The target, an FAD/NAD(P)-binding domain-containing protein from Bilateria: MAMRGARGTPTGLPQAMSPESALASDIFDQFVSAGTFKTALSTYRQASAPSTMCDVLQLSPAPLPVFYPRLKVKLRSWRAASLWAKLDKRAAHKCYNRGKACAGMRVLIIGGGPCGLRTAIEAQLLGAKVVVLEKRDRFSRNNVLHLWPFVIHDLRSLGAKKFFGKFCAGSIDHISIRQLQLILLKVALLLGVEVHENVTFKDLLEPPEDQSMESGSSSFVSSQVPL

The starting design, an 80-residue minibinder: SRDLDEILRRLLRVFLPFFGVENDGDDEESIYESADEIAEELLERLRRTRDRSRRVILDFNDGKITIYFFSPDFIVIEFS

This is the structural model for those sequences.
Amino acid sequence: MAMRGARGTPTGLPQAMSPESALASDIFDQFVSAGTFKTALSTYRQASAPSTMCDVLQLSPAPLPVFYPRLKVKLRSWRAASLWAKLDKRAAHKCYNRGKACAGMRVLIIGGGPCGLRTAIEAQLLGAKVVVLEKRDRFSRNNVLHLWPFVIHDLRSLGAKKFFGKFCAGSIDHISIRQLQLILLKVALLLGVEVHENVTFKDLLEPPEDQSMESGSSSFVSSQVPL
Amino acid sequence: SRDLDEILRRLLRVFLPFFGVENDGDDEESIYESADEIAEELLERLRRTRDRSRRVILDFNDGKITIYFFSPDFIVIEFS
């Protein structure tokens, strides 16, 4: 059933959504409810999936000031509003300098565990171009963690409650590593972090020490993921 | 230019709580103190090296973190 186009409907009634906004809202709901690494990525921007969130919204991963404001403007669903409020408040912290503290910096993170994903979120909030490489295509660690209160507060400030679902029992203080990774992945993707599954990082190759090749900075990323 | 010291402190503060989460004695202040100490040690190592391909390895009971400082504008962090 198609919604009528918006025409300044009076307050108190939901505004009719365009077909594009209705589709984006549906894909966002699928993304939020995704229960696996593969489903979250394929709903978000997998090239092999039709009608991904990024395709519909014409977005691609990018530093926070480029990506996040554009995402919010295109996902004005009331269902996303509380999440944007949380993320906006977090991103407004002075240490991030409105996503410009690390402008022009590139950060490559190897490993999609909780450490890697939380680091990626922080680097993204600082305004770097962030890429995460994960060698597996699923999260499978079922160990249950007891999170410290300050970690729970940090996750809630990132809007983690939006992603709890029924299997989290209304609290994240007892959460499996798999579920924690999934929550952190979803936050990272909505902020614009670029994530690649099934990519193995080979060891860094240093330049030869002879005079024809200098010791210096070199870029060593798997041939499967350009940076 | 960027303040690398402040960036490292911030990154360490957010990931250390997830690294080796088995320690009952740790709290937020002790984690932040550890992150600050590790950042200062990393920065001292970086100041002493003449190689542009700077690498620092942090070994923990539960794993390893390798940080590559290719340039002020490009770092790689490997959790293994």

The site combines a strand edge with a helical surface. The binder's third strand and the loop before it pair with the target's backbone from Arg106 to Ile110. Its first helix lies against target Cys115, Arg118, Thr119 and Glu122 and reaches toward Trp148 and Phe150. All structures and binding effects here, however believable, are computed rather than measured. Each trial edits the best design so far, called the template, and is compared with it.

Trial 1. What happens on changing glutamate 28 to lysine in the binder's second helix?

Prediction: Computed binding stays about level, and the edit is not kept. The pose shifts, but lysine rests against target Phe150 just as glutamate does. This suggests that the ring meets the carbon stem both side chains share, with little regard for charge.

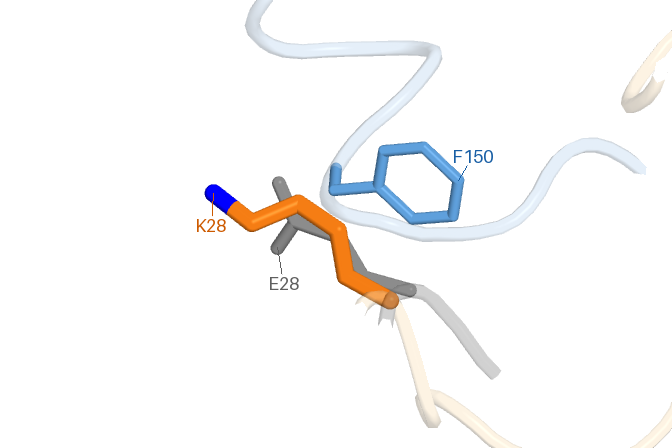
Glutamate 28 to lysine beside target Phe150, with the old side chain gray, the new one orange and the target's residues blue. Dashes in these pictures mark polar contacts in a single prediction; only those that persist from model to model count as bonds in the text.

Trial 2. What comes of aspartate 26 to valine, in a loop, with phenylalanine 74 to tryptophan, in the third strand?

Prediction: The design is about as likely to bind, by the model, so the template stands. Val26 only grazes target Trp148, which the aspartate lies against. Trp74 keeps the contact with target Arg106 and adds Leu227, while binder Ile75 leaves target Val107. Gains and losses may cancel.

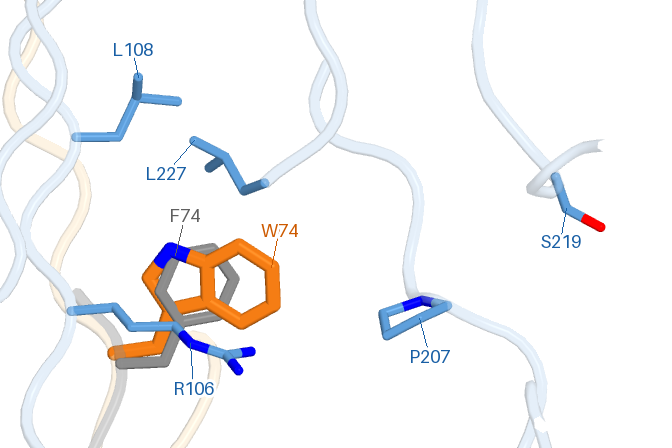
Phenylalanine 74 to tryptophan, with target Arg106, Leu108 and Leu227.

Trial 3. How does valine 14 to isoleucine, in the first helix, fare with glutamate 78 to isoleucine, in the third strand?

Prediction: The pair is predicted to diminish binding and is dropped. Both positions keep their target partners, Arg118 and Glu122 for 14, Ile110 and Phe201 for 78. The pose moves, however, and binder Arg2, Leu11 and Phe18 lose target Cys102, Ala123 and Val151, respectively. Altered side-chain shape may unseat the helix, though neither edit is tested alone.

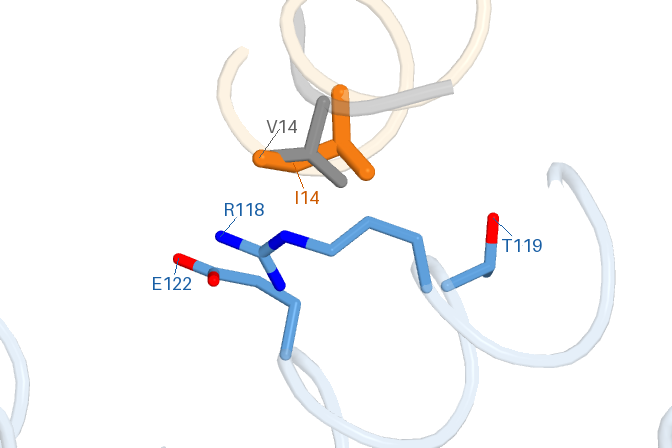
Valine 14 to isoleucine, with target Arg118, Thr119 and Glu122.

Trial 4. What follows from arginine 54 to isoleucine in the first strand?

Prediction: Computed binding goes up, and this design becomes the template. Neither side chain has a lasting contact with the target. In the shifted pose, binder Pro17 gains target Val151, while binder Arg10 loses its packing against target Glu122 and Leu126. The contacts do not explain the gain; possibly isoleucine, whose branched shape suits strands, steadies the binder's fold.

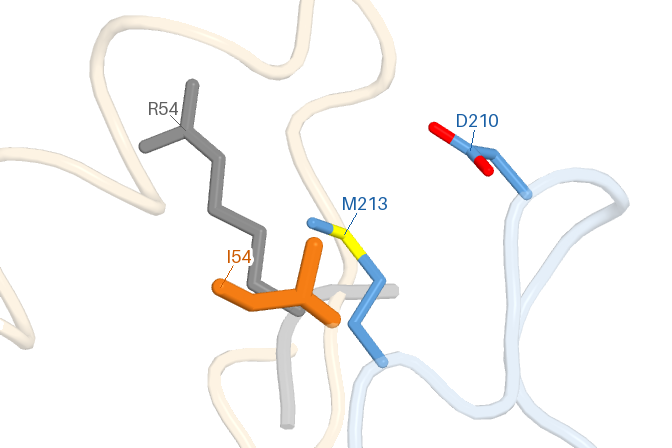
Arginine 54 to isoleucine, with target Asp210 and Met213.

Trial 5. What about arginine 10 to glutamate, in the first helix, with glutamate 37 to aspartate, in the second?

Prediction: By the model, this design is far less likely to bind, and it is set aside. The template's Arg10 forms a salt bridge with target Glu122. Glu10 still touches target Cys95 but puts a negative charge beside that same glutamate. Repulsion replacing attraction is the likeliest cause, since position 37 has no steady target contact before or after, although the edits are not separated.

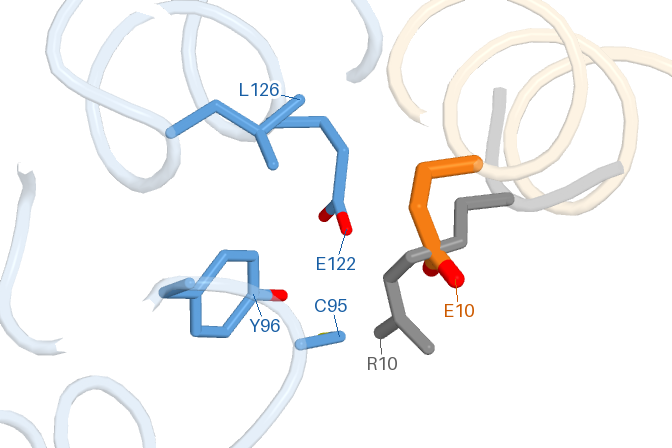
Arginine 10 to glutamate, with target Cys95, Tyr96, Glu122 and Leu126.

Trial 6. What is the effect of two third-strand edits, phenylalanine 74 to arginine and phenylalanine 79 to valine?

Prediction: Computed binding goes down sharply, and neither edit is kept. Arg74 replaces a ring lying against target Arg106 with a like charge. Val79 retains the backbone hydrogen bond to target Ile110 and the contact with Cys115, but loses the ring's reach to Ile109, Gly116 and Thr119. Repulsion and lost packing could both contribute.

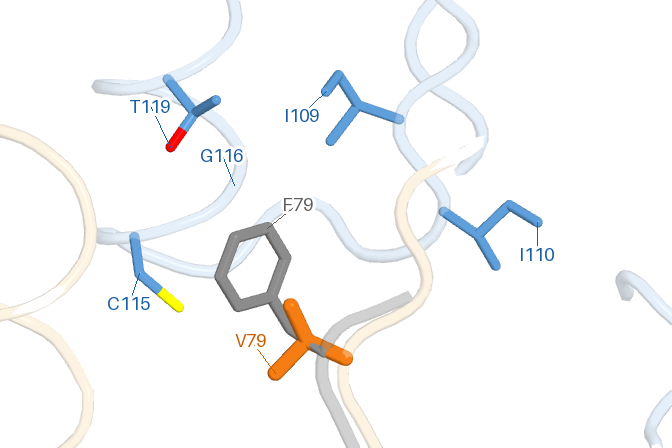
Phenylalanine 79 to valine, with target Ile109, Ile110, Cys115, Gly116 and Thr119.

Trial 7. How does the design respond to arginine 55 to methionine in the first strand?

Prediction: The edit is predicted to diminish binding, so Arg55 stays. The arginine makes a salt bridge with target Asp203, whereas uncharged methionine merely brushes target Val221 in a shifted pose. The charge pair is apparently worth more than this faint nonpolar contact.

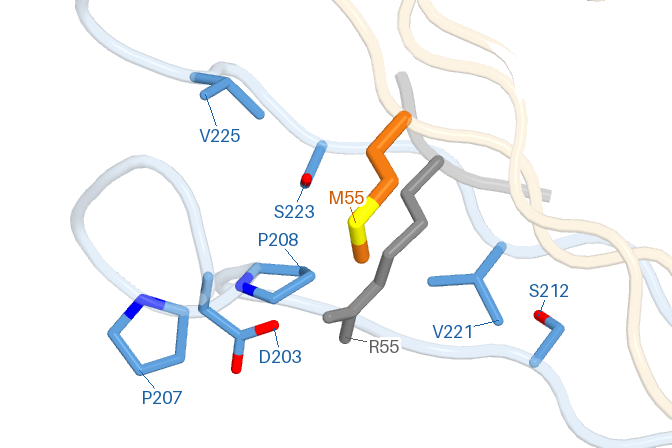
Arginine 55 to methionine, with target residues including Asp203 and Val221.

Trial 8. What results from leucine 11 to isoleucine, in the first helix, with aspartate 59 to asparagine, in the first strand?

Prediction: Computed binding is essentially unchanged, and the template remains. Leu11 touches target Thr119, Glu122 and Ala123; Ile11 keeps only Thr119. Asn59 gives up a marginal contact with target Val221. As the pose shifts, binder Arg2 leaves target Cys102 while binder Asp3 and Glu6 arrive there, perhaps compensating.

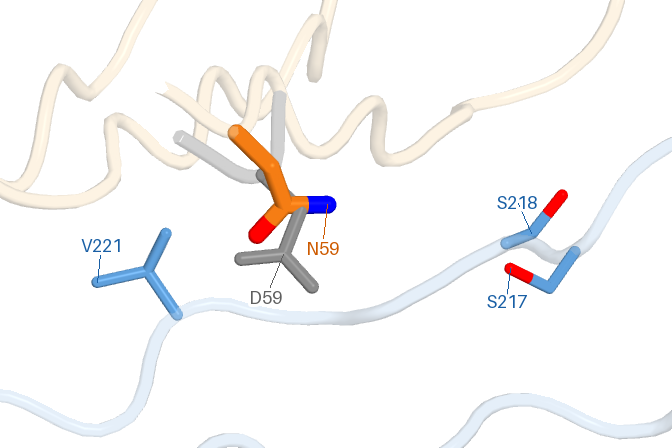
Aspartate 59 to asparagine, with target Ser217, Ser218 and Val221.

Trial 9. What does phenylalanine 18 to methionine do at the end of the first helix?

Prediction: The design becomes less likely to bind, by the model, and Phe18 is retained. The ring sits in a pocket formed by target Pro114, Cys115, Arg118, Val151, Leu155 and Leu180. Methionine loses Val151, Leu155 and Leu180. Although also hydrophobic, its slim, flexible chain probably fills the space less well than a broad ring.

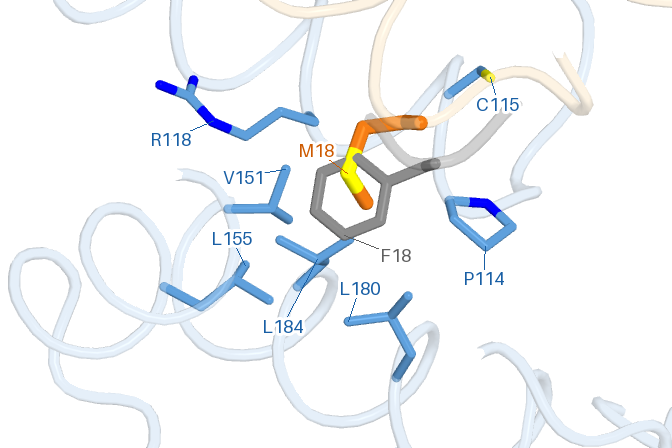
Phenylalanine 18 to methionine, with target Pro114, Cys115, Arg118, Val151, Leu155 and Leu180.

Trial 10. Where does leucine 11 to threonine, paired with glutamate 78 to tyrosine, lead?

Prediction: These edits are predicted to diminish binding greatly and are discarded. Thr11 holds target Thr119 but loses Glu122 and Ala123, while Tyr78 keeps the glutamate's partners, target Ile110 and Phe201. Isoleucine at 11 loses the same contacts in trial 8 without a net penalty, so that loss is an incomplete explanation. Threonine's polarity or tyrosine's bulk may matter.

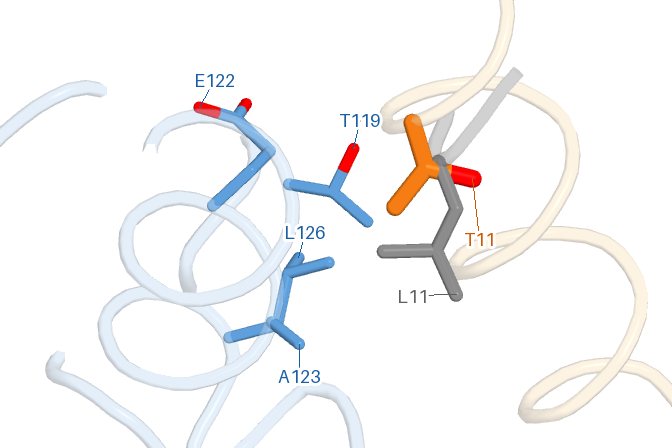
Leucine 11 to threonine, with target Thr119, Glu122, Ala123 and Leu126.

Trial 11. What happens with glutamate 22 to phenylalanine, in a loop, and isoleucine 57 to aspartate, in the first strand?

Prediction: The pair is predicted to boost binding, and both edits join Ile54 in the template. Neither old residue has a steady target contact. Now Phe22 lies against target Trp148, a natural match of aromatic rings, and Asp57 makes a backbone hydrogen bond with target Ser223. That bond does not use the side chain, so it may reflect the shifted pose. Binder Tyr32 also meets target Phe150, and binder Glu37 and Arg45 hydrogen-bond to target Ser217 and Ser222. Neither edit can take sole credit.

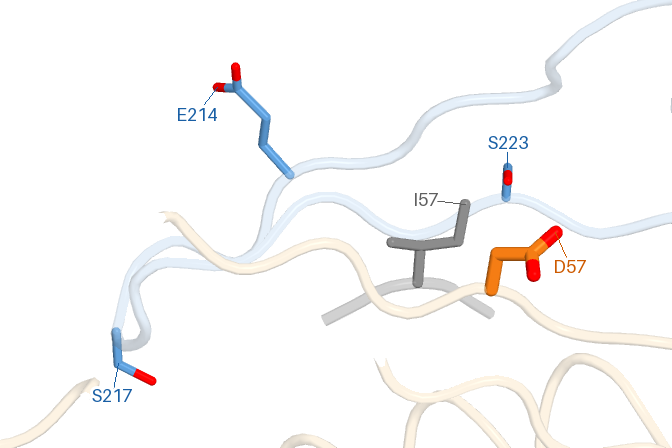
Isoleucine 57 to aspartate, with target Glu214, Ser217 and Ser223.

Trial 12. How do valine 14 to threonine and proline 17 to arginine, both in the first helix, fare?

Prediction: Computed binding goes down steeply, leaving the template as it is. Thr14 keeps valine's contacts with target Arg118 and Glu122. Pro17 nestles against target Phe150 and Val151, whereas Arg17 scarcely reaches Phe150, and binder Phe22 and Asp26 let go of target Trp148. A long, charged chain seems ill suited to this nonpolar patch, though Thr14 may share the blame.

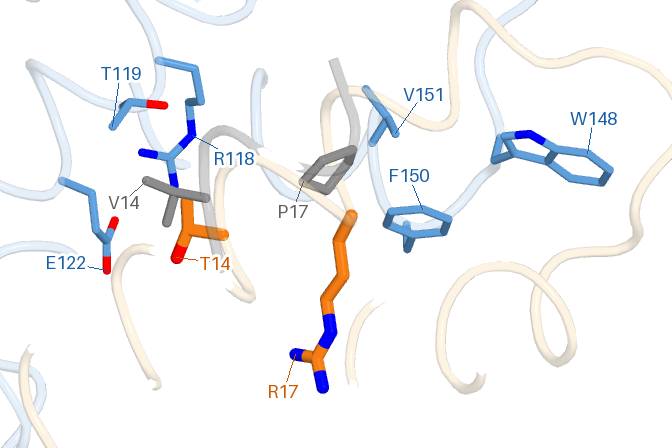
Valine 14 to threonine and proline 17 to arginine, with target Arg118, Glu122, Trp148, Phe150 and Val151.

Trial 13. What if phenylalanine 18 to methionine accompanies serine 53 to tryptophan, in the loop before the first strand?

Prediction: By the model, the result is less likely to bind, and it is not adopted. Met18 keeps target Leu155 this time and adds Leu184, but loses Val151 and Leu180. Trp53 touches target Phe220 in place of serine's packing and backbone bond with target Leu227. The decline agrees with trial 9, leaving tryptophan's own effect uncertain.

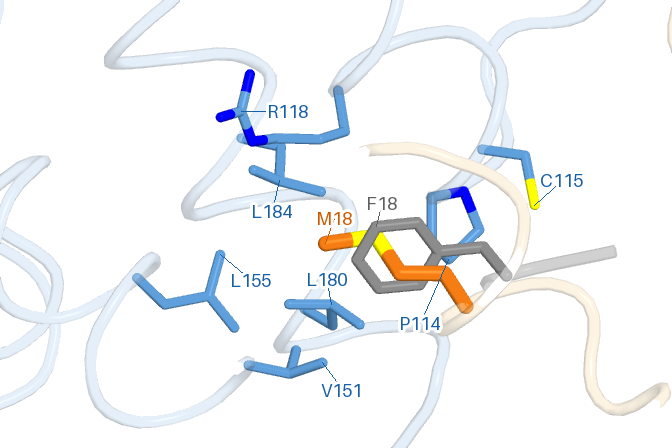
Phenylalanine 18 to methionine, with target residues including Val151, Leu155, Leu180 and Leu184.

Trial 14. What comes of proline 72 to asparagine, in the loop before the third strand, with glutamate 78 to isoleucine?

Prediction: Computed binding goes down, and the template holds. Position 72 trades a glancing touch on target Met105 for one on Arg106. Ile78 keeps target Ile110, adds Phe201 and removes a like charge near Asp203, all of which looks favorable. Elsewhere, though, hydrogen bonds from binder Glu37 to target Ser217 and from binder Ser53 to target Leu227 disappear. The local contacts do not explain the decline.

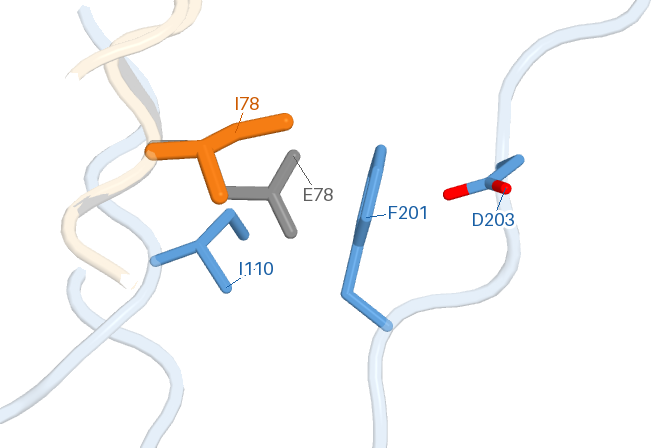
Glutamate 78 to isoleucine, with target Ile110, Phe201 and Asp203.

Trial 15. What does proline 72 to asparagine do alone?

Prediction: It is predicted to leave binding about the same and is not carried forward. Asparagine, like proline, only skims target Met105. This points to Ile78, alone or in combination, as the source of the loss in trial 14.

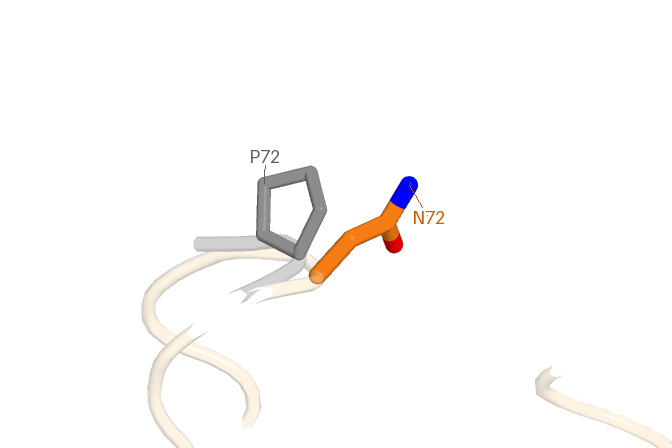
Proline 72 to asparagine, with no target residue near enough to draw.

Trial 16. What follows from phenylalanine 18 to methionine together with glutamate 28 to leucine?

Prediction: The combination is predicted to diminish binding and is dropped. Of the ring's target partners, Met18 retains only Pro114 and Arg118 in a shifted pose. Leu28 meets target Phe150 as glutamate does. Every design with Met18 has lower computed binding, so an underfilled pocket is again the probable cause.

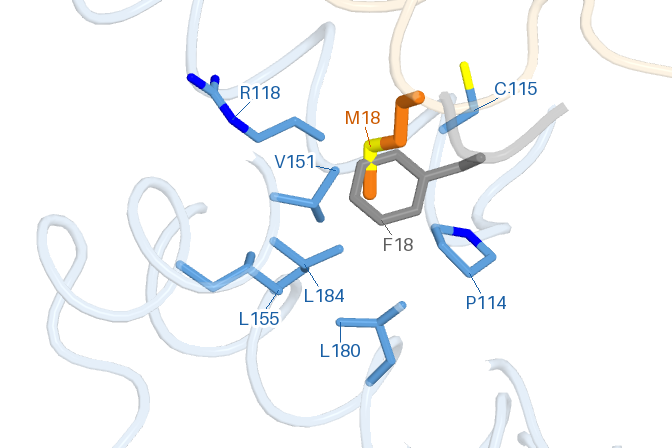
Phenylalanine 18 to methionine, with target residues including Pro114, Cys115 and Arg118.

Trial 17. What about valine 14 to isoleucine with phenylalanine 60 to isoleucine, the latter in the first strand?

Prediction: The design is much less likely to bind, by the model, and the template is unchanged. Phe60 lies against target Phe220, whereas Ile60 finds no lasting partner. Ile14 keeps target Arg118 and Glu122, but binder Leu11 loses target Ala123, as in trial 3. The lost aromatic pairing is a plausible cause, and extra bulk at 14 may add to it.

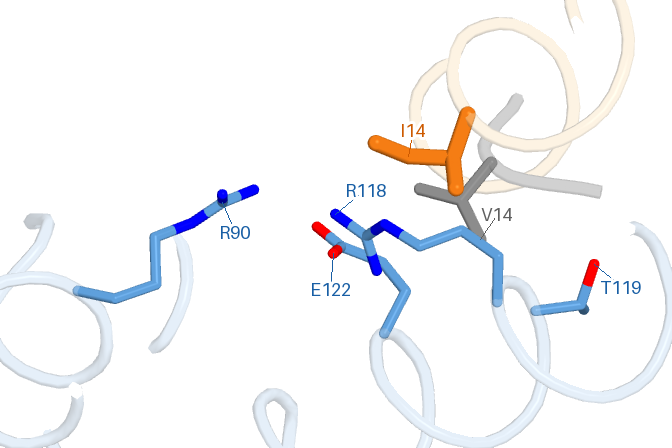
Valine 14 to isoleucine, with target Arg90, Arg118, Thr119 and Glu122.

The best design overall comes from trial 11 and is more likely to bind than the start, by the model. It carries glutamate 22 to phenylalanine, arginine 54 to isoleucine and isoleucine 57 to aspartate, and its interface is predicted with confidence.

Its sequence: SRDLDEILRRLLRVFLPFFGVFNDGDDEESIYESADEIAEELLERLRRTRDRSIRVDLDFNDGKITIYFFSPDFIVIEFS

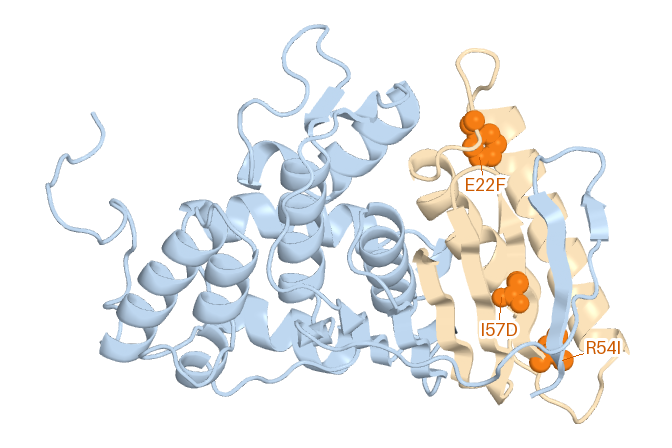
The final complex, with the target pale blue, the binder pale orange and side chains that differ from the start as orange spheres.

For this target, the predictions favor a binder that pairs backbones along two edges, its third strand with target Arg106 to Ile110 and its first strand and adjoining loop with target Val221 to Leu227. Around that frame they favor aromatic binder side chains: Phe18 in the pocket by target Val151 and Leu180, Phe79 by target Ile109 and Thr119, Phe60 against target Phe220, and Phe22 against target Trp148. Only Phe18 is tested alone. Nonpolar residues appear to suit binder positions 11, 14 and 17, and arginines at 10 and 55 suit the surroundings of target Glu122 and Asp203. Ile54 helps computed binding without a steady contact, and Asp57 is favored in company with Phe22. Binder positions 28 and 72 tolerate the single edits tried.

The predictions argue against shrinking the aromatic anchors, placing like charges beside target Glu122 or Arg106, and making the first helix's nonpolar face polar. They also favor keeping binder Glu78 over isoleucine, even though the hydrophobic residue looks like the better local fit.